# An antibody Fv against elongation factor Tu

The target is elongation factor Tu from Kosakonia.

Target sequence: MRKIYASIKLLDKENGGRASPIPPVQFRCLLLFAGVKELSAYPYDCRIFFEEGDKGVDPGEEIDNVPIAFLSPEKIFPYIQVGTSFTIRDGKIIGDGVITSIDSCI

Starting Fv, numbered sequentially along each chain: VH: QVHLQQSGAELLRPGTSVKMSCKASGYTFTNYFIGWTKQRPGHGLEWIGDIYPGYDYINYNEKFKGKATLTADKSSSTAYMQFSSLTSEDSAIYYCARTTLIDGKYLVTDYWGQGTSVTVSS VL: DIILTQDELSNPVTSGESVSISCRSSKSLYHEVFGNELNWFLQRPGQSPQLLIYLASKRFSGVSDRFSGSGSGTDFTLEISRVKAEDVGVYYCQQSLYFPPTFGGGTKLEIK

The two are predicted to dock like this:
């Protein structure tokens, strides 16, 4: 059940981010780990998912401890750690984040 | 009762556009995805894309980008799909369907509209 | 795109018999967080599809216990016990793990 928890911050609309919030459902996006040599060549598919009763994330907002699961965790988990940074992409860069905890239990 | 009522059959000429509708009732329209699926004889079912009404969150199958445009009108609880530059390959039945979140994390398509038949003739 | 392969049934089925319908995926549909995201739909003649099974084995609300799903990874099965006339139609599997979601080619169930 490998997943990360991250603090994420969305760009506001004026800085090229989304015009509307990320909905409080599964949000499919790509994470680019530009600072991680083994992972920096291309972005990785993930789902940001929310607990029941959560709200989405507004443009320009920062939210803590958001759970993220990768479609190919075996390619990613060997090279990430708490404090690893990433950009969030959905057709374009829409924000960034930092890993705050890692659940690597298989 | 969850119900998705789709617009009526269309007979269209090549090179034109069509906009079909899917009116939702019996649930909170803005809290669920509405997806669109194409069914053509001999080609089974093809997922086109979905929209989460109330948020500008739209996902397209790459095969249909530039071809399909998904929109929604919250005030009428209606989702729309527009197809452009019609060809005979666009002749199909098009379904809208609702996707719900089960157990807080599983997206599952649970209810379908009756379908809209589109015929493109030369 | 993920290819789902469904075999044809070799013979029409006698009412009251059991039948198994297979679905094979070109890639494993098991995910450690999301499970086996493989769904089954029935499309009766002249009707829209209806959900039977989600997450490979879970029956949707109101679906008869004559329907059961099983399998993991790349190989999945829908079993229908005591087949009735109302079970006639085309059965589709669908994967929703990888984007875009894709459907199998369908398996037609006929009663003789």
């Amino acid at each position: 059940m490998r997943k990360i928890y991250a603090s994420i911050k969305l760009l506001d609309k004026e800085n090229g981010g989304r015009a509307s919030p990320i909905p409080p459902v599964q949000f499919r996006c790509l994470l680019l780990f530009a600072g991680v040599k083994e992972l920096s060549a291309y972005p990785y598919d993930c789902r940001i998912f929310f607990e029941e009763g959560d709200k989405g994330v507004d443009p320009g907002e920062e939210i803590d401890n958001v759970p993220i699961a990768f479609l190919s965790p075996e390619k990613i988990f060997p090279y990430i750690q708490v404090g690893t940074s990433f950009t969030i992409r959905d057709g374009k860069i829409i924000g960034d984040g930092v890993i705050t905890s890692i659940d690597s239990c298989i | 009762q969850v119900h998705l009522q789709q617009s009526g059959a269309e007979l269209l000429r090549p090179g034109t556009s069509v906009k079909m509708s899917c009116k939702a009732s019996g649930y909170t329209f803005t809290n669920y995805f509405i997806g669109w699926t194409k069914q053509r004889p001999g080609h089974g079912l093809e997922w086109i894309g979905d929209i989460y009404p109330g948020y500008d969150y739209i996902n397209y199958n790459e095969k249909f980008k530039g071809k399909a445009t998904l929109t929604a009108d919250k005030s009428s609880s209606t989702a729309y799909m527009q197809f452009s530059s019609l060809t005979s390959e666009d002749s199909a039945i098009y379904y809208c369907a609702r996707t719900t979140l089960i157990d807080g994390k599983y997206l599952v398509t649970d209810y379908w509209g009756q379908g809209t038949s589109v015929t493109v003739s030369s | 795109d993920i290819i789902l392969t469904q075999d044809e049934l070799s013979n029409p089925v006698t009412s009251g018999e059991s039948v198994s319908i297979s679905c094979r995926s070109s890639k494993s549909l098991y995910h450690e967080v999301f499970g086996n995201e493989l769904n089954w739909f029935l499309q009766r003649p002249g009707q829209s599809p209806q959900l039977l099974i989600y997450l490979a084995s879970k029956r949707f609300s109101g679906v008869s216990d004559r329907f059961s799903g099983s399998g993991s990874g790349t190989d999945f099965t829908l079993e229908i016990s005591r087949v009735k006339a109302e079970d006639v139609g085309v059965y589709y599997c669908q994967q929703s793990l990888y984007f875009p979601p894709t459907f199998g080619g369908g398996t037609k169930l006929e009663i003789k």

All structures and changes in binding described here come from prediction, not measurement.

## CDR-H1, CDR-H2 and CDR-L1

Consider VH F33M with VH Y55F, a pair that tends to leave predicted binding about the same. In CDR-H1, Phe33 rests against target Val25, whereas methionine finds no stable partner. In CDR-H2, Phe55 preserves the contacts of Tyr55 along target Pro21, Ile22, Pro23 and Pro24, and adds contact with Gly56 and a backbone hydrogen bond to Arg18. The ring seems to matter more than the hydroxyl on this nonpolar stretch, although the replacements may offset each other. The starting Fv remains the reference, the best design so far.

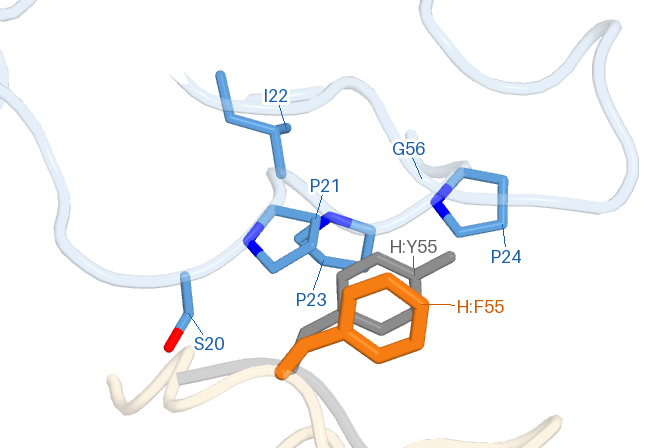
VH Y55F beside target Ser20 to Pro24 and Gly56, with the old side chain gray, the new one orange and target residues blue. Only one of the repeated predictions is pictured each time, with dashes for its possible hydrogen bonds; the text goes by what most predictions agree on, which may be fewer bonds.

The variant with VL H31Y and VL V33M is expected to bind far more weakly than the reference. In CDR-L1, His31 hydrogen-bonds to the backbone of target Phe70 and touches Leu71, while Val33 meets target Met1 and Ala69. Both replacements add bulk and could crowd the loop, but the variant cannot be placed reliably on the target, so the cause is uncertain. Neither is kept.

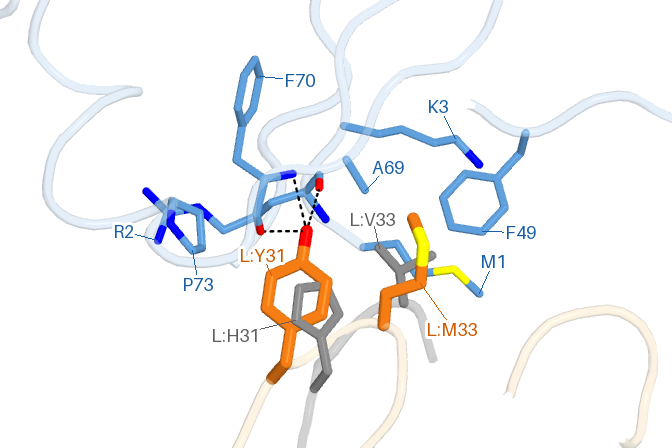
VL H31Y and V33M near target Met1 to Lys3, Ala69 and Phe70.

VH Y57F, in CDR-H2, weakens predicted affinity. Tyr57 lies against target Pro23 and Phe27 and hydrogen-bonds to the backbone of Arg28. Phenylalanine retains the ring contacts and reaches target Arg18, but the hydrogen bond disappears, as does the contact of VH Leu107 with target Gln26. Since only a hydroxyl is removed, that group probably helps anchor the loop. Tyr57 stays.

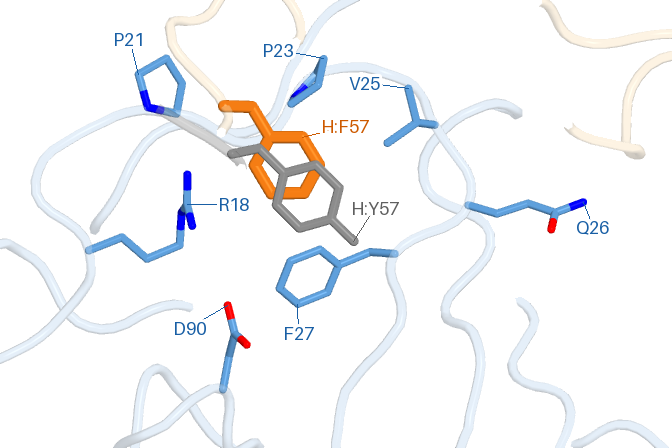
VH Y57F among target Arg18, Pro23, Val25, Gln26 and Phe27.

## CDR-H3 and the neighboring VL loops

Should the binder carry VH L107Y, its affinity is expected to rise. Leu107 in CDR-H3 can only lean against target Gln26. Tyrosine preserves that contact and adds a hydrogen bond to the backbone of the same residue, plausibly satisfying a polar group at the edge of a strand. This design becomes the reference.

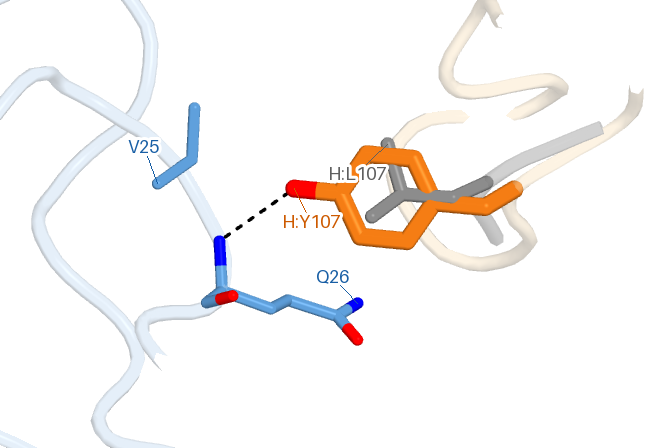
VH L107Y beside target Val25 and Gln26.

Per the model, VH Y107H with VL S96A probably lowers affinity sharply. His107 still touches target Gln26 but loses the bond to its backbone, perhaps because histidine is shorter than tyrosine. In CDR-L3, Ala96 keeps the backbone hydrogen bond of Ser96 to target Arg28 and adds one to Arg47. The contacts point toward position 107, though the pairing prevents a firm attribution. Both replacements are dropped.

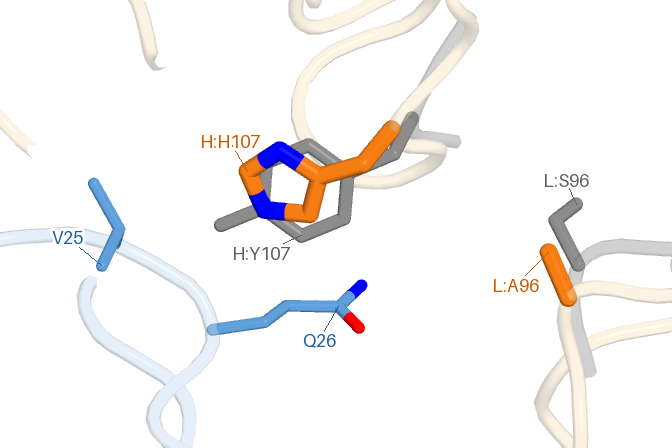
VH Y107H and VL S96A, shown with target Val25 and Gln26.

If the binder undergoes VH K105R and VL H31N, its complex is predicted to form about as readily as that of the reference. Position 105 in CDR-H3 bonds to target Gln26 through its own backbone, which arginine does as well as lysine. Asn31 keeps the bond to the target Phe70 backbone and trades contact with Leu71 for a bond to that residue's backbone, while VL Glu32 gains contact with target Pro73. A compact polar side chain thus appears acceptable at 31. The reference is unchanged.

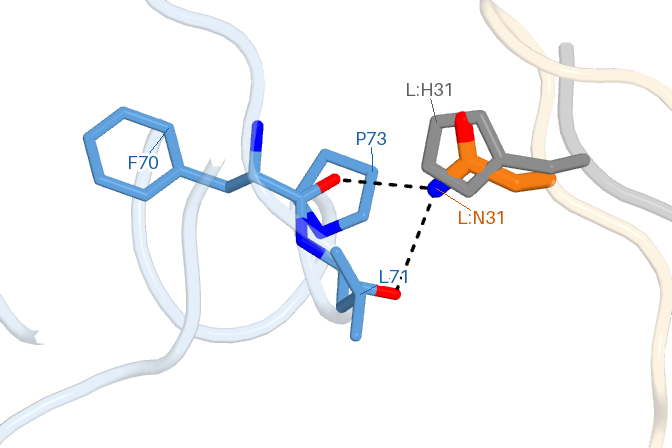
VL H31N beside target Phe70, Leu71 and Pro73.

Consider VH L101S with VH Y107L, which tends to worsen predicted binding. Leu101 in CDR-H3 only grazes target Gln26, and serine makes no lasting contact. Returning to leucine at 107 preserves contact with Gln26 but surrenders the bond to its backbone. Undoing the earlier gain could account for the decline, although a contribution from Ser101 cannot be excluded. Neither is retained.

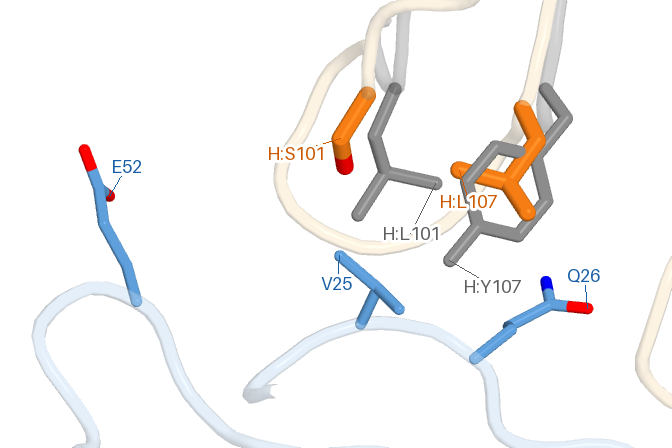
VH L101S and Y107L near target Val25, Gln26 and Glu52.

The VH Y107P variant is expected to bind much more weakly than the reference. Proline forms no hydrogen bond to target Gln26 and scarcely reaches it, and a new contact between VL Val33 and target Phe49 does not compensate. Proline also restricts the backbone and may distort CDR-H3, which would help explain the size of the loss. Tyr107 stays.

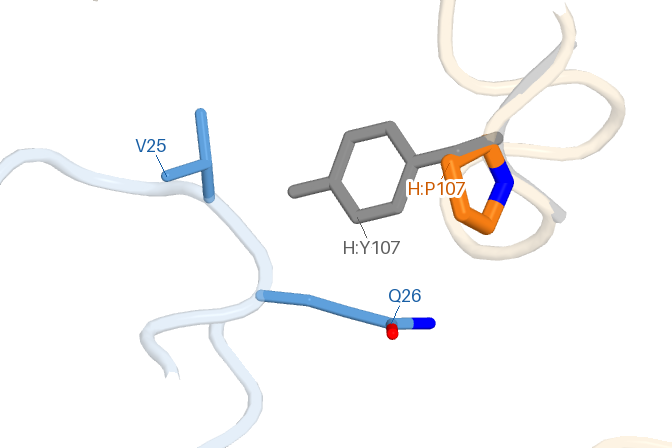
VH Y107P beside target Val25 and Gln26.

VH F33Y together with VH L101Y weakens predicted affinity. Tyr33 meets target Val25 just as phenylalanine does, while Tyr101 exchanges a glancing contact with target Gln26 for an equally marginal one with Glu51. Neither added hydroxyl gains a hydrogen bond to the target, but the contacts do not explain the decline. The pair is discarded.

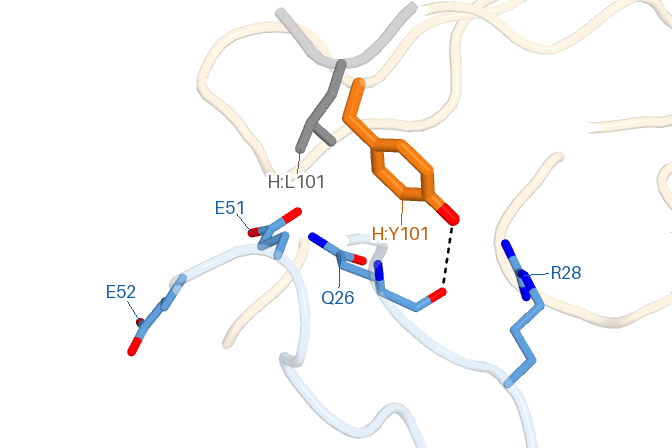
VH L101Y near target Gln26, Arg28, Glu51 and Glu52.

## The target's amino terminus and proline-rich loop

Should the binder carry VH K105R and VL E32D, its computed affinity will rise. Arg105 retains the backbone bond to target Gln26 and now touches Met1. In CDR-L1, the shorter Asp32 gives up the packing of glutamate against target Met1 and Arg2, yet preserves both the salt bridge to Arg2 and the hydrogen bond to its backbone. VL Leu97 also gains contact with target Leu71. Aspartate may hold the charge pair with less flexibility to lose, but neither replacement is tested alone, so the gain belongs to the pair. Both enter the new reference.

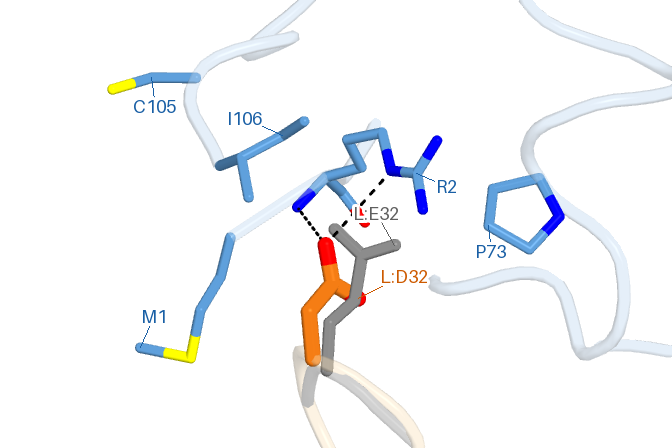
VL E32D near target Met1, Arg2, Pro73, Cys105 and Ile106.

Per the model, VH Y55N with VL F34R probably lowers affinity severely. In the reference, Tyr55 covers target Pro21 to Pro24 and Gly56, and Phe34 in CDR-L1 lies against target Arg47, Phe49 and Ala69. No dependable binding arrangement emerges for the variant. Asparagine offers little surface to the prolines, and arginine would bring a like charge near target Arg47, but both explanations are inferences. Neither replacement is kept.

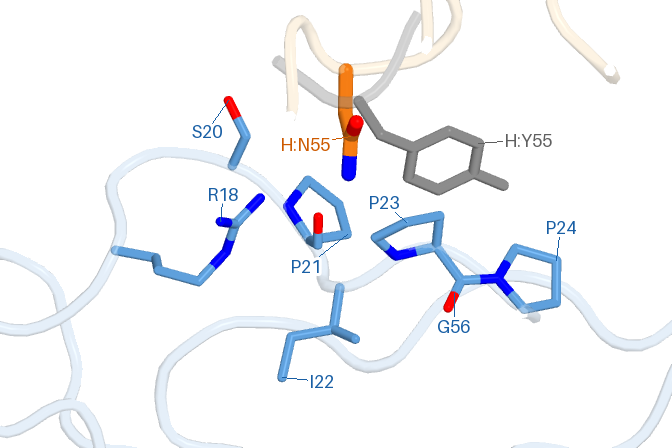
VH Y55N laid onto the earlier design's pose, with target Arg18, Ser20 to Pro24 and Gly56.

If the binder undergoes VH Y55W, the modelled complex forms about as readily as before. Tryptophan reproduces the contacts of tyrosine with target Pro21 to Pro24 and Gly56, along with the backbone bond to Arg18, and VH Asp56 gains its own backbone bond to Arg18. Aromatic faces stack well on proline rings, and the site seems to accept a larger one without rewarding it. The reference keeps Tyr55.

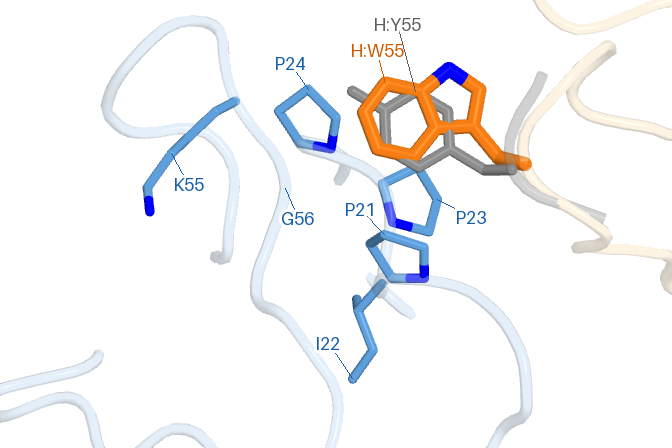
VH Y55W beside target Pro21 to Pro24, Lys55 and Gly56.

Consider VH Y55A with VL F34I, which tends to worsen predicted binding greatly. Ala55 makes backbone bonds to target Arg18 and Ser20 but rests against Pro23 alone. Ile34 retains target Arg47 while losing Phe49 and Ala69. Nearby, VL His31 leaves target Leu71, and VL Asp32 shifts to target Met1, forfeiting its salt bridge and hydrogen bond to Arg2. Removing the rings appears to strip away packing and unsettle CDR-L1, though their separate costs are unknown. Both replacements are rejected.

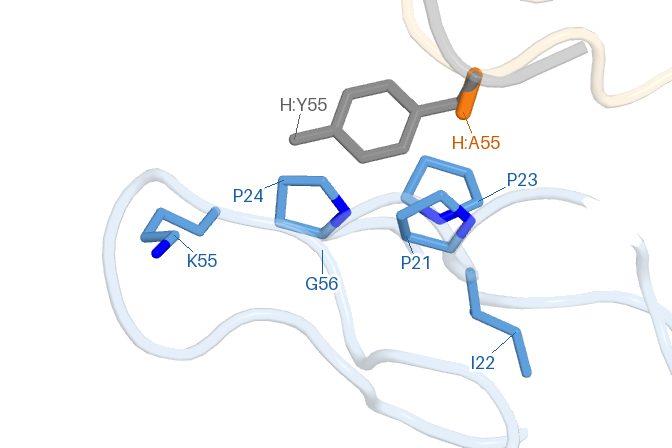
VH Y55A beside target Pro21 to Pro24, Lys55 and Gly56.

## Around target Gln26, Arg28 and Leu71

The variant with VH Y107F and VL Y98F is predicted to bind more weakly than the reference. In CDR-L3, Phe98 touches target Leu71 as tyrosine does. Phe107 stays against target Gln26 but cannot bond to its backbone, and several surrounding contacts shift. The missing hydroxyl at 107 is the likelier cause, in keeping with the other replacements there, although this design does not isolate it. Both tyrosines remain.

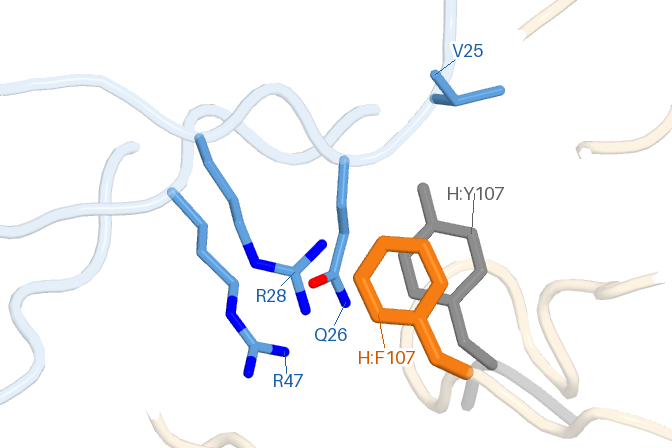
VH Y107F near target Val25, Gln26, Arg28 and Arg47.

VL H31W weakens predicted affinity. Tryptophan keeps the bond to the target Phe70 backbone and extends the packing of histidine from Leu71 to Arg47, Ala69 and Phe70. However, VL Val33 loses target Lys3 and Ala69, and VH Tyr57 loses its bond to the target Arg28 backbone, despite new contacts for VH Tyr55 and VL Phe34. The bulky ring probably displaces useful interactions, a reading consistent with the earlier designs containing tyrosine and asparagine here. His31 stays.

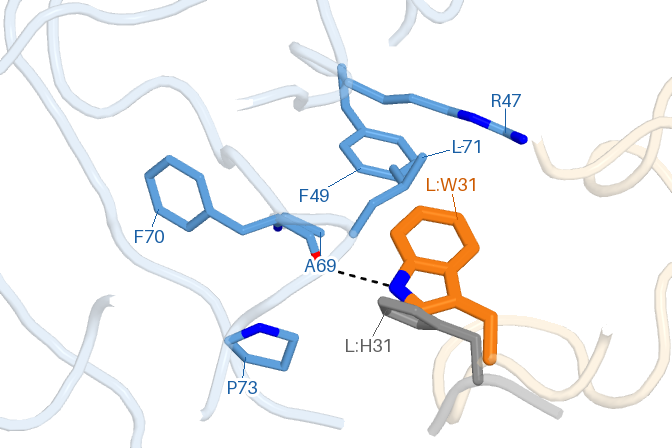
VL H31W among target Arg47, Phe49, Ala69, Phe70, Leu71 and Pro73.

Should the binder carry VL S96I and VL P101A, both in CDR-L3, its affinity is predicted to rise. Ile96 keeps the backbone bond of serine to target Arg28 but loses the one to Arg47, and VL Leu97 loses contact with target Leu71. Neither proline nor alanine at 101 engages the target consistently. The contacts do not explain the gain, which might reflect a change in loop shape. Both replacements are carried forward.

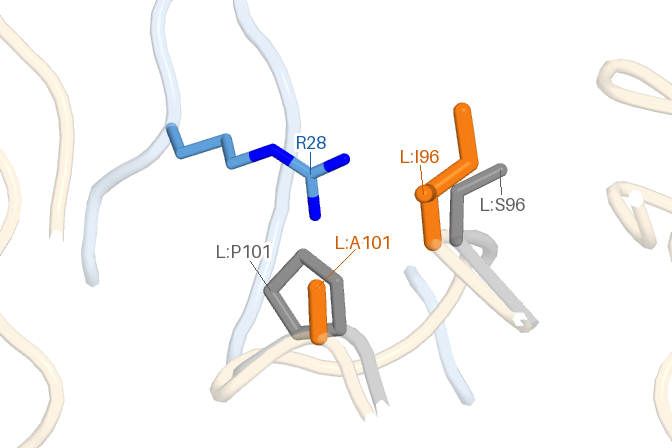
VL S96I and P101A, shown with target Arg28.

## The assembled interface

The best design overall combines VH K105R and L107Y with VL E32D, S96I and P101A. It is predicted to bind far better than the starting Fv, and its interface is modelled with confidence.

Final sequence: VH: QVHLQQSGAELLRPGTSVKMSCKASGYTFTNYFIGWTKQRPGHGLEWIGDIYPGYDYINYNEKFKGKATLTADKSSSTAYMQFSSLTSEDSAIYYCARTTLIDGRYYVTDYWGQGTSVTVSS VL: DIILTQDELSNPVTSGESVSISCRSSKSLYHDVFGNELNWFLQRPGQSPQLLIYLASKRFSGVSDRFSGSGSGTDFTLEISRVKAEDVGVYYCQQILYFPATFGGGTKLEIK

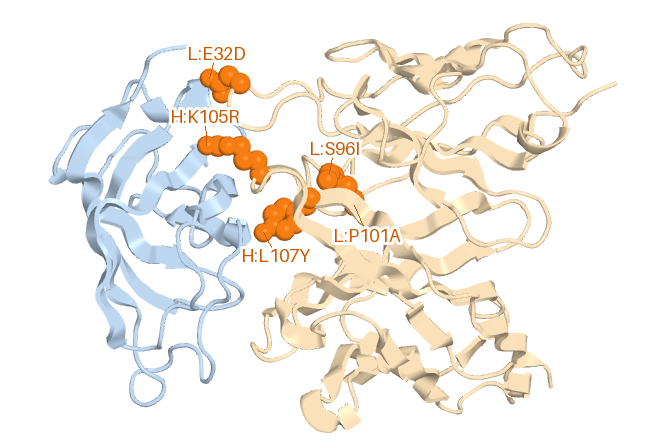
The final complex, with the target pale blue, the binder pale orange and side chains that differ from the start as orange spheres.

The predictions favor aromatic cover from VH for the target's proline-rich loop. Tyrosine or tryptophan serves at VH 55, and apparently phenylalanine too, with Phe33 and Tyr52 alongside at target Val25. VH 57 and 107 call for tyrosine, whose hydroxyl can reach the target backbone at Arg28 and Gln26, respectively. VH 105 bonds through its own backbone and works with arginine.

On VL, the predictions favor a compact hydrogen-bonding residue at 31, an acidic one at 32 facing target Arg2, and phenylalanine at 34 against target Arg47, Phe49 and Ala69. Glu37, never varied, forms a salt bridge with target Arg47. CDR-L3 holds target Arg28 and Arg47 through its backbone, with Ile96 and Ala101 favored as a pair.

The predictions argue against removing the hydroxyl at VH 57, substituting Tyr107, especially with proline, and placing a bulky ring at VL 31. They also disfavor giving up the aromatic rings at VH 55 and VL 34, though those losses are tested only together.